# Shaping a nanobody against a Chitinophaga DUF4878 protein

Target, a DUF4878 domain-containing protein from Chitinophaga: MKYLILFCFTLLVTNCDAQTSPVNVVKEYLSAIDSFDYVKAKKLLILNDNNLKSLQNIKKASDSMTPSKRAKYLSNKKVYHFKEEKVSAETAKIIATNNQGDFTVAIVFNLKKVGNKWLINDYTSDI

Starting nanobody: QVQLVESGGGLVQAGGSLRLSCAASGITFNYLSMAWYRQDPGKQRALVARIRSFIGIAYDDSVKGRFTISRDNAKNTVHLQMNSLKPEDTAVYYCNADLANSDEEYWGQGTQVTVSS

The predicted pose of the binder on its target:
Amino acid sequence: MKYLILFCFTLLVTNCDAQTSPVNVVKEYLSAIDSFDYVKAKKLLILNDNNLKSLQNIKKASDSMTPSKRAKYLSNKKVYHFKEEKVSAETAKIIATNNQGDFTVAIVFNLKKVGNKWLINDYTSDI
Amino acid sequence: QVQLVESGGGLVQAGGSLRLSCAASGITFNYLSMAWYRQDPGKQRALVARIRSFIGIAYDDSVKGRFTISRDNAKNTVHLQMNSLKPEDTAVYYCNADLANSDEEYWGQGTQVTVSS
Repeated sequence: MKYLILFCFTLLVTNCDAQTSPVNVVKEYLSAIDSFDYVKAKKLLILNDNNLKSLQNIKKASDSMTPSKRAKYLSNKKVYHFKEEKVSAETAKIIATNNQGDFTVAIVFNLKKVGNKWLINDYTSDI
Repeated sequence: QVQLVESGGGLVQAGGSLRLSCAASGITFNYLSMAWYRQDPGKQRALVARIRSFIGIAYDDSVKGRFTISRDNAKNTVHLQMNSLKPEDTAVYYCNADLANSDEEYWGQGTQVTVSS
């Protein structure tokens, strides 16, 4: 038995999961936003005007937080549930839900495949 | 000082539409959320819709599909488009802001919405 086959599977799984799954792209985006990692968040977006403006506004708000609000935001670990509403070879619609006190927030992500990578084209909370 | 001013309330027949506006003065584009609350006579204020800088939009279940919250960052204004209005939507509606750079709560004075059958 050849070790090369086993190593290739391990390397492919770790590298491909981040780039070949629309659900994983959404998970990584929300994780990056929640941790103020806007360099990582930007890499997961299609760089259209709306996505860039939205990310700039999020960054501006996070940069201006009081220490109390920053600590509260970081300590509030968010748990998301994901549903693949529609997935094709070139497009995907992923619904992320999260409880915020008395309400459940639903975020609808629309993704496109660009080359061999899934990227977020837009997202909205109205369903 | 931060001020929130609601407008766009009034009297409308059932099935009609209203657009509420909340103009914020003394703040910048760095708010964490803005929201619309309603208050029924003798009750506590209840969330109707919230728009956040970080995580999407939330609606009360009774207004989903009928109401749309939106923001205009150029005018520092939040809107509530209220379609297919019902008599049970009658309430005083309040604008609320949660600012990144303040630990205080910010509220408008309210605008009356009355939906007649």

The site on the target combines helical residues (including I58, A61, S62, S64, K69 and Y73), a strand from F103 to I107, and loop residues such as M65, T66, K78, D102 and S125. The nanobody approaches mainly through its CDR2 and CDR3 loops.

All structures and effects on binding described here are computed rather than measured. Numbering is sequential along each chain, with no antibody scheme, and residues belong to the nanobody unless marked as the target's. Each mutant is built on and compared with the template, the best design so far.

## 1. R52K and F54Y

Q: What happens when the starting nanobody takes two conservative CDR2 mutations, R52K and F54Y?

A: Predicted binding is about the same, and the template stays. R52 only grazes target Q100, while K52 sits near the like charge of target K78. F54 lies against target F36, I58, S62, M65 and Y73. Tyrosine keeps the packing with target I58 and Y73 and adds a hydrogen bond to the latter. Gains and losses may cancel, but the pair cannot show what each mutation does alone.

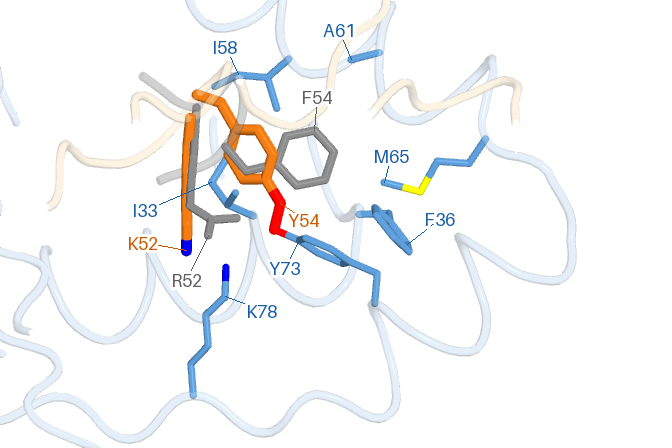
F54Y and R52K near target F36, I58, Y73 and K78, with old side chains in gray, new ones in orange and target residues in blue. The close-ups each come from a single predicted structure, whose polar contacts are dashed; a bond that most other predictions lack is treated as absent in the text.

## 2. L32W and R52H

Q: How does L32W in CDR1 fare together with R52H in CDR2?

A: This mutant is less likely to bind, by the model, and is dropped. In the template, L32 rests against target M65 and R52 hardly reaches the target. The mutant cannot be placed reliably, so its contacts are unknown. Tryptophan may be too bulky here, though either mutation could be responsible.

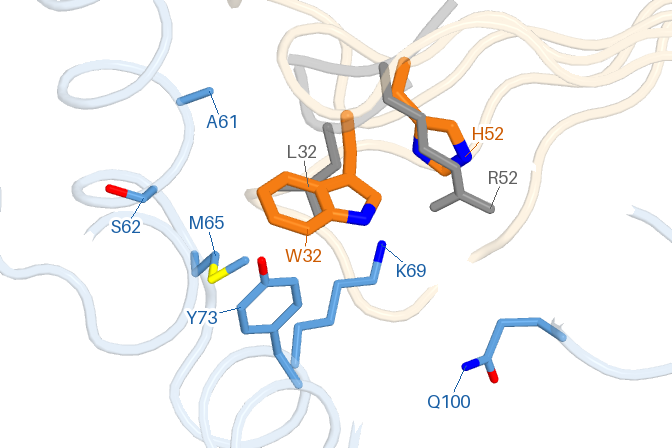
L32W and R52H with target M65, K69, Y73 and Q100.

## 3. L99H

Q: What follows from L99H, which puts a polar ring in CDR3?

A: Predicted binding is weaker, so leucine stays. L99 hydrogen-bonds to target K69 through its backbone, which histidine could in principle also do. With no dependable structure for the mutant, the contacts leave the loss unexplained.

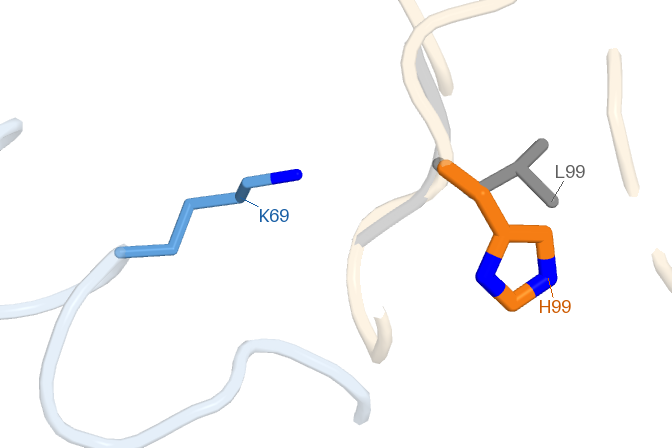
L99H beside target K69.

## 4. I57T and A100L

Q: What comes of pairing I57T in CDR2 with A100L in CDR3?

A: The model makes binding far less likely, and neither mutation is kept. I57 leans on target S125. A100 nestles among target A61, S64 and M65 while its backbone bonds to that of target T66. Leucine might crowd this close approach, and threonine offers less nonpolar surface than isoleucine, but the mutant's placement is uncertain and the effects cannot be separated.

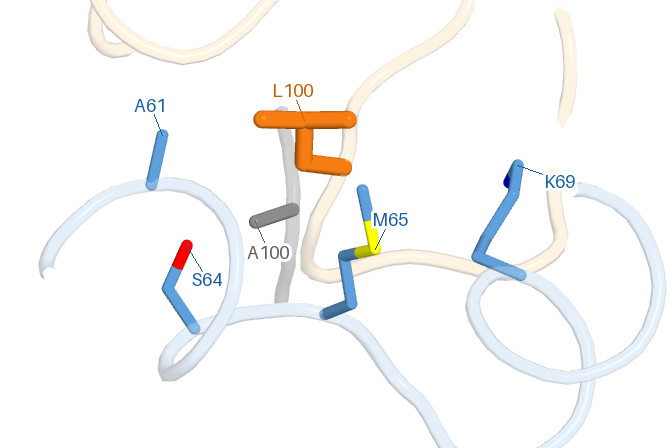
A100L with target A61, S64, M65 and K69.

## 5. S53V and A58G

Q: How does the nanobody respond to S53V and A58G, both in CDR2?

A: Predicted binding is stronger, and this mutant becomes the template. S53 merely skims target I58 and A61, whereas valine packs against target A61, a suitable nonpolar partner. A58 brushes target V105, and glycine stays in similarly light contact with target F103, T104 and V105. Better packing on the helix or more room beside the strand could each help, so the credit belongs to the pair.

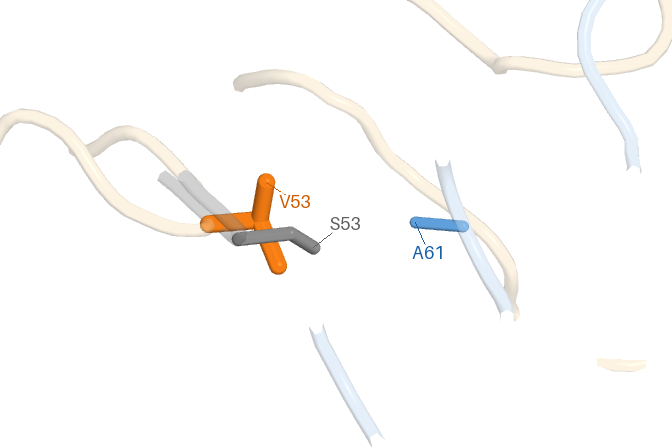
S53V beside target A61.

## 6. L99P

Q: What does L99P, a proline in CDR3, do?

A: Binding becomes more likely, by the model, and L99P is carried forward. The backbone hydrogen bond to target K69 survives. Elsewhere, new backbone-to-backbone bonds join Y59 to target T104 and D61 to target D102, although the latter brings like charges together. Unlike leucine or histidine, proline restricts the backbone, and it may hold CDR3 in a shape that lets the nanobody settle along the target strand.

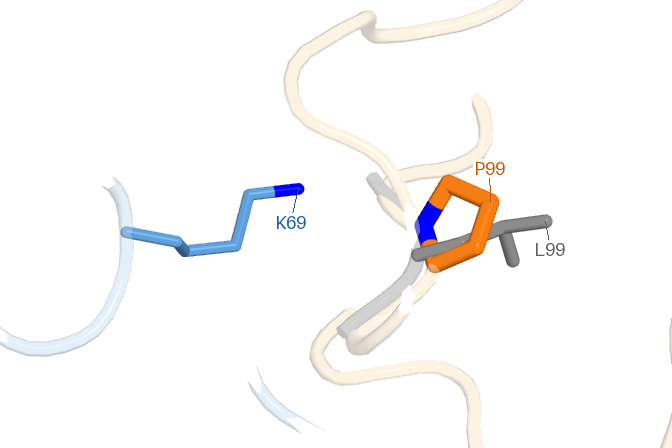
L99P beside target K69.

## 7. R52N

Q: R52N replaces a long, charged CDR2 side chain with a short, neutral one. What is the result?

A: The mutant has stronger predicted binding and takes over as the template. Arginine makes only glancing contact with target K78, another positive residue, while asparagine hydrogen-bonds to target Y73. The amide probably suits this spot because it offers the tyrosine a partner without placing positive charge near the lysine, a charge that the earlier R52K retains.

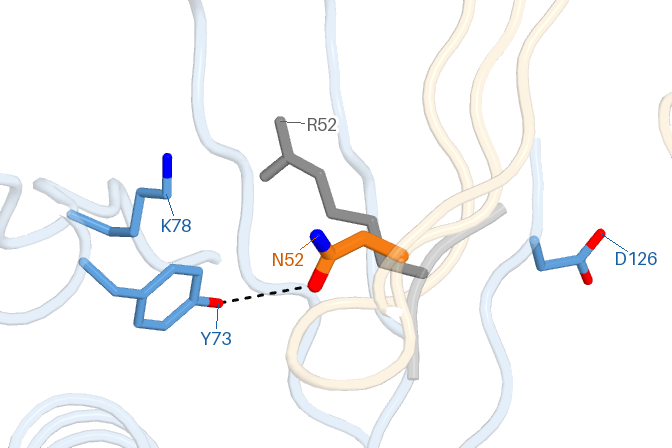
R52N with target Y73, K78 and D126.

## 8. G58D

Q: What is the effect of adding an acidic side chain to CDR2 with G58D?

A: Predicted binding is far weaker, and glycine stays. Where G58 lightly touches the target strand, aspartate presses on target V105, a poor partner for a charge. The backbone bond from Y59 to target T104 disappears, and I55 trades target K78 for target I107. The added side chain seems to disturb the pairing of the backbones.

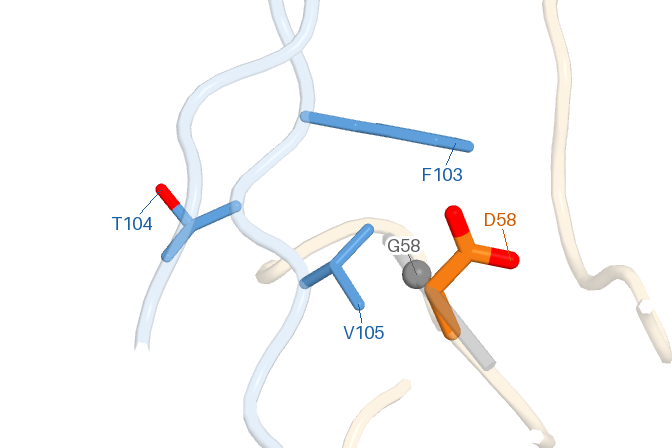
G58D with target F103, T104 and V105.

## 9. D98R

Q: How does D98R, a charge reversal in CDR3, turn out?

A: By the model, this mutant is less likely to bind, so the template is unchanged. D98 forms a salt bridge with target K69, but arginine shares the lysine's charge and scarcely meets it. Losing that bridge is the likely cost, and new contacts from R50 to target F103 and from N101 to target S64 do not make up for it.

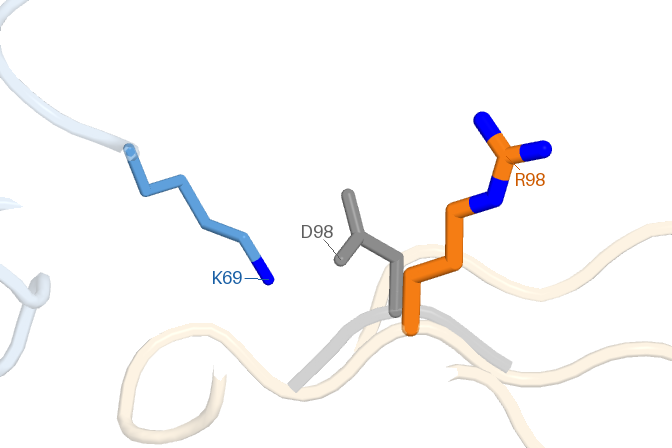
D98R beside target K69.

## 10. N30L and A100D

Q: What happens with N30L in CDR1 plus A100D in CDR3?

A: Predicted binding weakens, and both mutations are discarded. Position 30 gives up a hydrogen bond to target S64 for packing against target N57. D100 keeps alanine's contact with target M65 and its backbone bond to target T66, but no longer rests on target S64. L32 and V53 also lose packing. This suggests a poorer fit around the helices, which either mutation might cause.

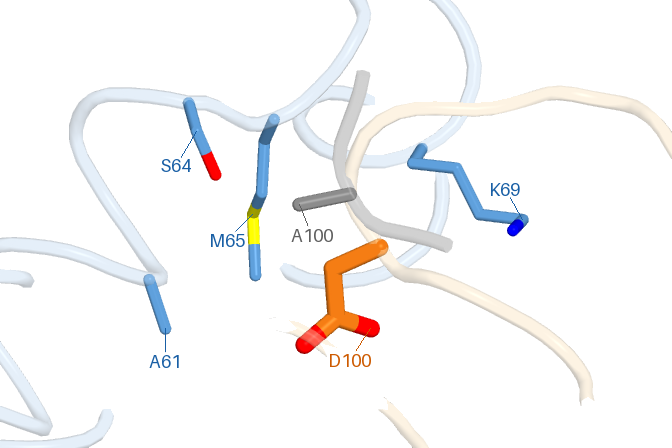
A100D with target A61, S64, M65 and K69.

## 11. I57V

Q: I57V trims one carbon from a CDR2 side chain. How does the mutant compare?

A: It is about as likely to bind, by the model, and the template keeps isoleucine. Both residues lie against target S125 and hydrogen-bond to it through their backbone. I55 picks up contact with target V105. The extra carbon of isoleucine appears to matter little.

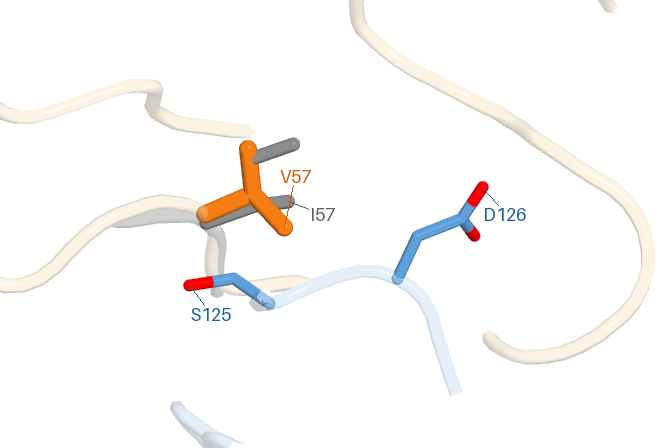
I57V with target S125 and D126.

## 12. G58N

Q: What does G58N, a neutral amide in CDR2, bring?

A: It brings much weaker predicted binding and is set aside. Asparagine makes more contact than glycine, packing against target V105 and hydrogen-bonding to target S125. However, I57 loses its packing on target S125, and Y59 again loses its backbone bond to target T104. Since asparagine is uncharged, size is a likelier common cause than charge for this result and that of G58D.

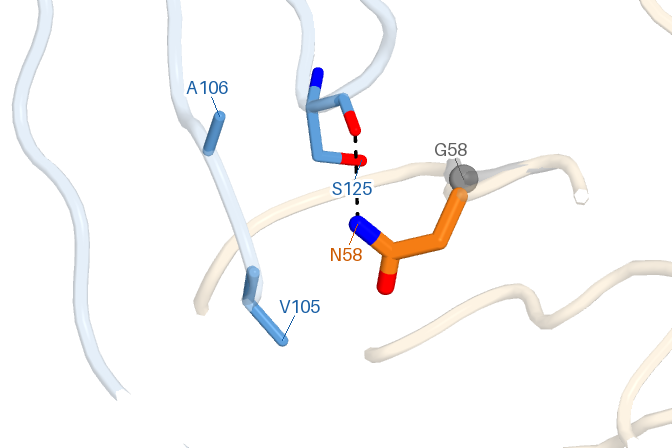
G58N with target V105, A106 and S125, the old binder laid onto the new pose.

## 13. I57W

Q: How does the large indole of I57W fare in CDR2?

A: Binding is predicted to be weaker, and I57 remains. Tryptophan preserves both the packing and the backbone hydrogen bond with target S125, so the contacts do not account for the decline.

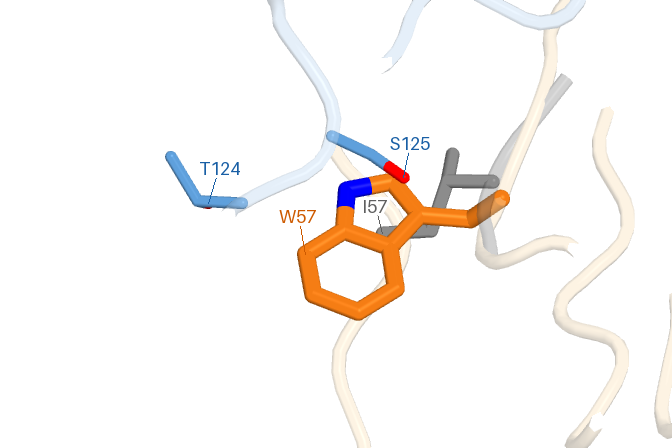
I57W with target T124 and S125.

## 14. I57Y and G58Y

Q: What if CDR2 receives adjacent tyrosines, I57Y and G58Y?

A: The mutant is far less likely to bind, by the model, and is not adopted. Y57 only brushes target S125 and D126, lacking the backbone bond that isoleucine makes. Y58 lies against target F103 and T104, which glycine just skims. The bond from Y59 to target T104 goes, as does the packing of F54 on target F36 and of I55 on target K78. This resembles the other replacements of G58, but the pair alone cannot assign the cause.

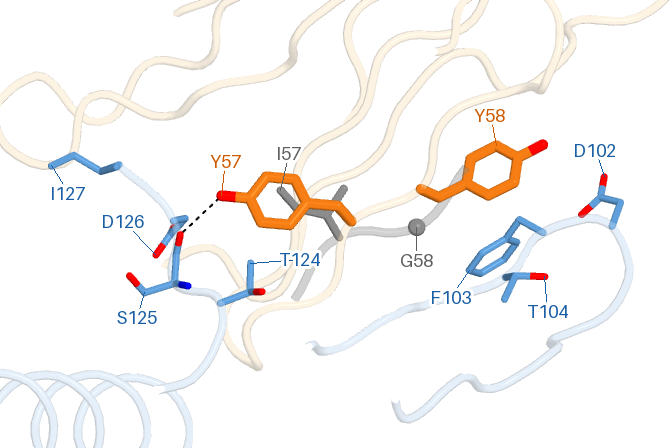
I57Y and G58Y with target F103, T104, S125 and D126.

## 15. I57Y

Q: What does I57Y do on its own?

A: Predicted binding is far weaker, leaving the template as it is. Tyrosine keeps isoleucine's contacts with target S125, and I55 and A100 even gain packing, so the contacts offer no explanation. Together with I57V and I57W, the result suggests that this position prefers a compact aliphatic side chain to an aromatic ring.

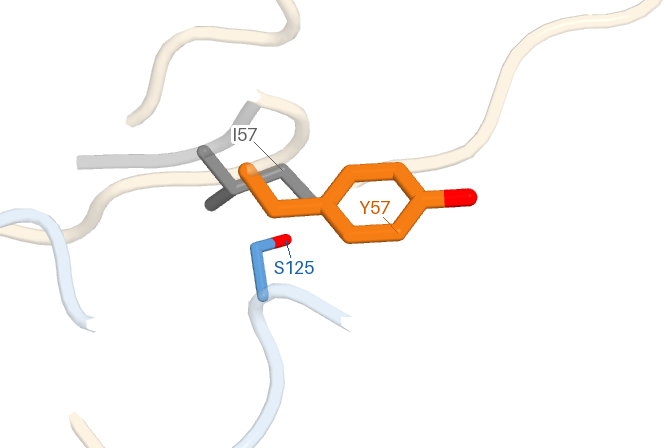
I57Y beside target S125.

## 16. G58F

Q: What is the outcome of G58F, a nonpolar ring in CDR2?

A: Modelled binding is much weaker, and glycine is retained. Phenylalanine turns light contact with target F103 and T104 into packing, and I55 gains contacts too. Yet I57 stops packing on target S125, and Y59 loses its backbone bond to target T104. Every replacement of G58 tried breaks that bond, which suggests that the backbones need this space to pair.

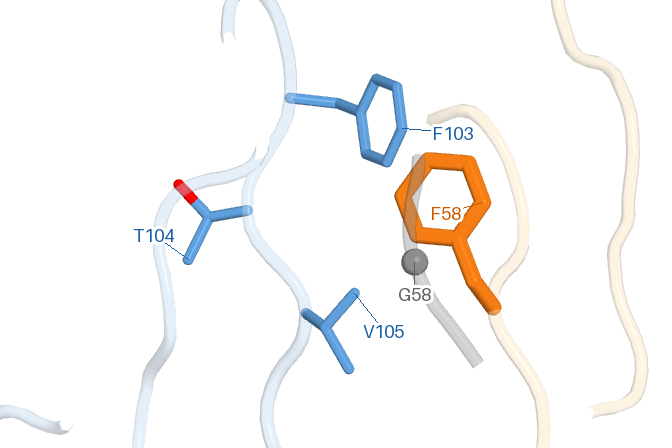
G58F with target F103, T104 and V105.

## 17. F54I

Q: F54I exchanges a CDR2 ring for a branched side chain. How does it fare?

A: Predicted binding is stronger, and the mutant becomes the template. Phenylalanine reaches target I33, F36, I58, S62, M65 and Y73. Isoleucine covers a smaller helical patch, target I58, A61 and S62, while neighbouring I55 gains packing on target V105. The smaller side chain may let the loop seat more comfortably, although the contacts alone do not establish why it is preferred.

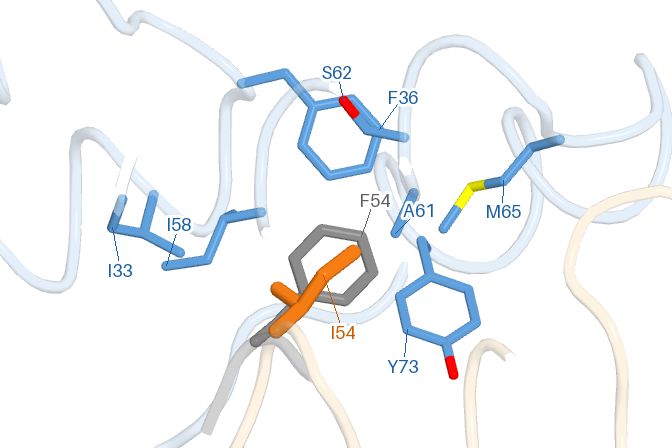
F54I with target I33, F36, I58, A61, S62, M65 and Y73.

## The final design

The best design carries R52N, S53V, F54I, A58G and L99P. Its predicted binding is far stronger than that of the starting nanobody, and its interface is modelled with confidence.

Final sequence: QVQLVESGGGLVQAGGSLRLSCAASGITFNYLSMAWYRQDPGKQRALVARINVIIGIGYDDSVKGRFTISRDNAKNTVHLQMNSLKPEDTAVYYCNADPANSDEEYWGQGTQVTVSS

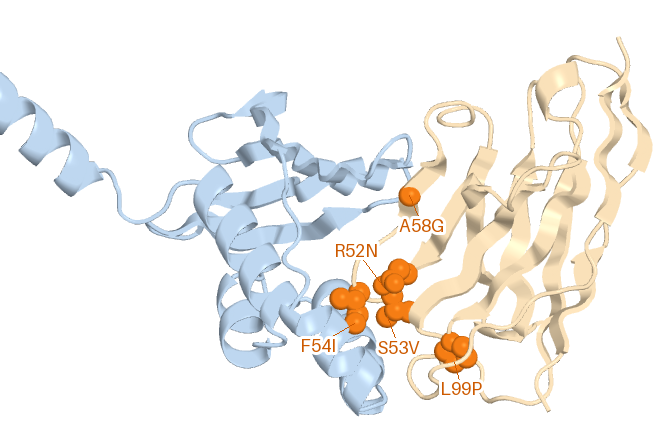
The whole final complex, with the target in pale blue, the binder in pale orange and side chains that differ from the start as orange spheres.

## What this target wants from a binder

In CDR2, the predictions favor a short, neutral hydrogen-bonding residue at 52, facing target Y73, and branched nonpolar residues at 53 and 54, against the helix around target I58 and A61. Position 57 takes isoleucine or valine beside target S125. Glycine at 58 appears to leave room for the backbones of Y59 and D61 to pair with target T104 and D102. The benefit of S53V is seen only together with A58G.

In CDR3, they favor aspartate at 98 for the salt bridge to target K69, and proline at 99. Alanine at 100 fits close to target M65 and T66, and L32 in CDR1 adds packing nearby, although larger residues at these positions appear only in double mutants.

The predictions argue against replacing G58, placing aromatic rings at 57, putting positive charge at 98 or using histidine at 99. In particular, extra side-chain contact is a poor trade when it costs the backbone pairing with the target strand.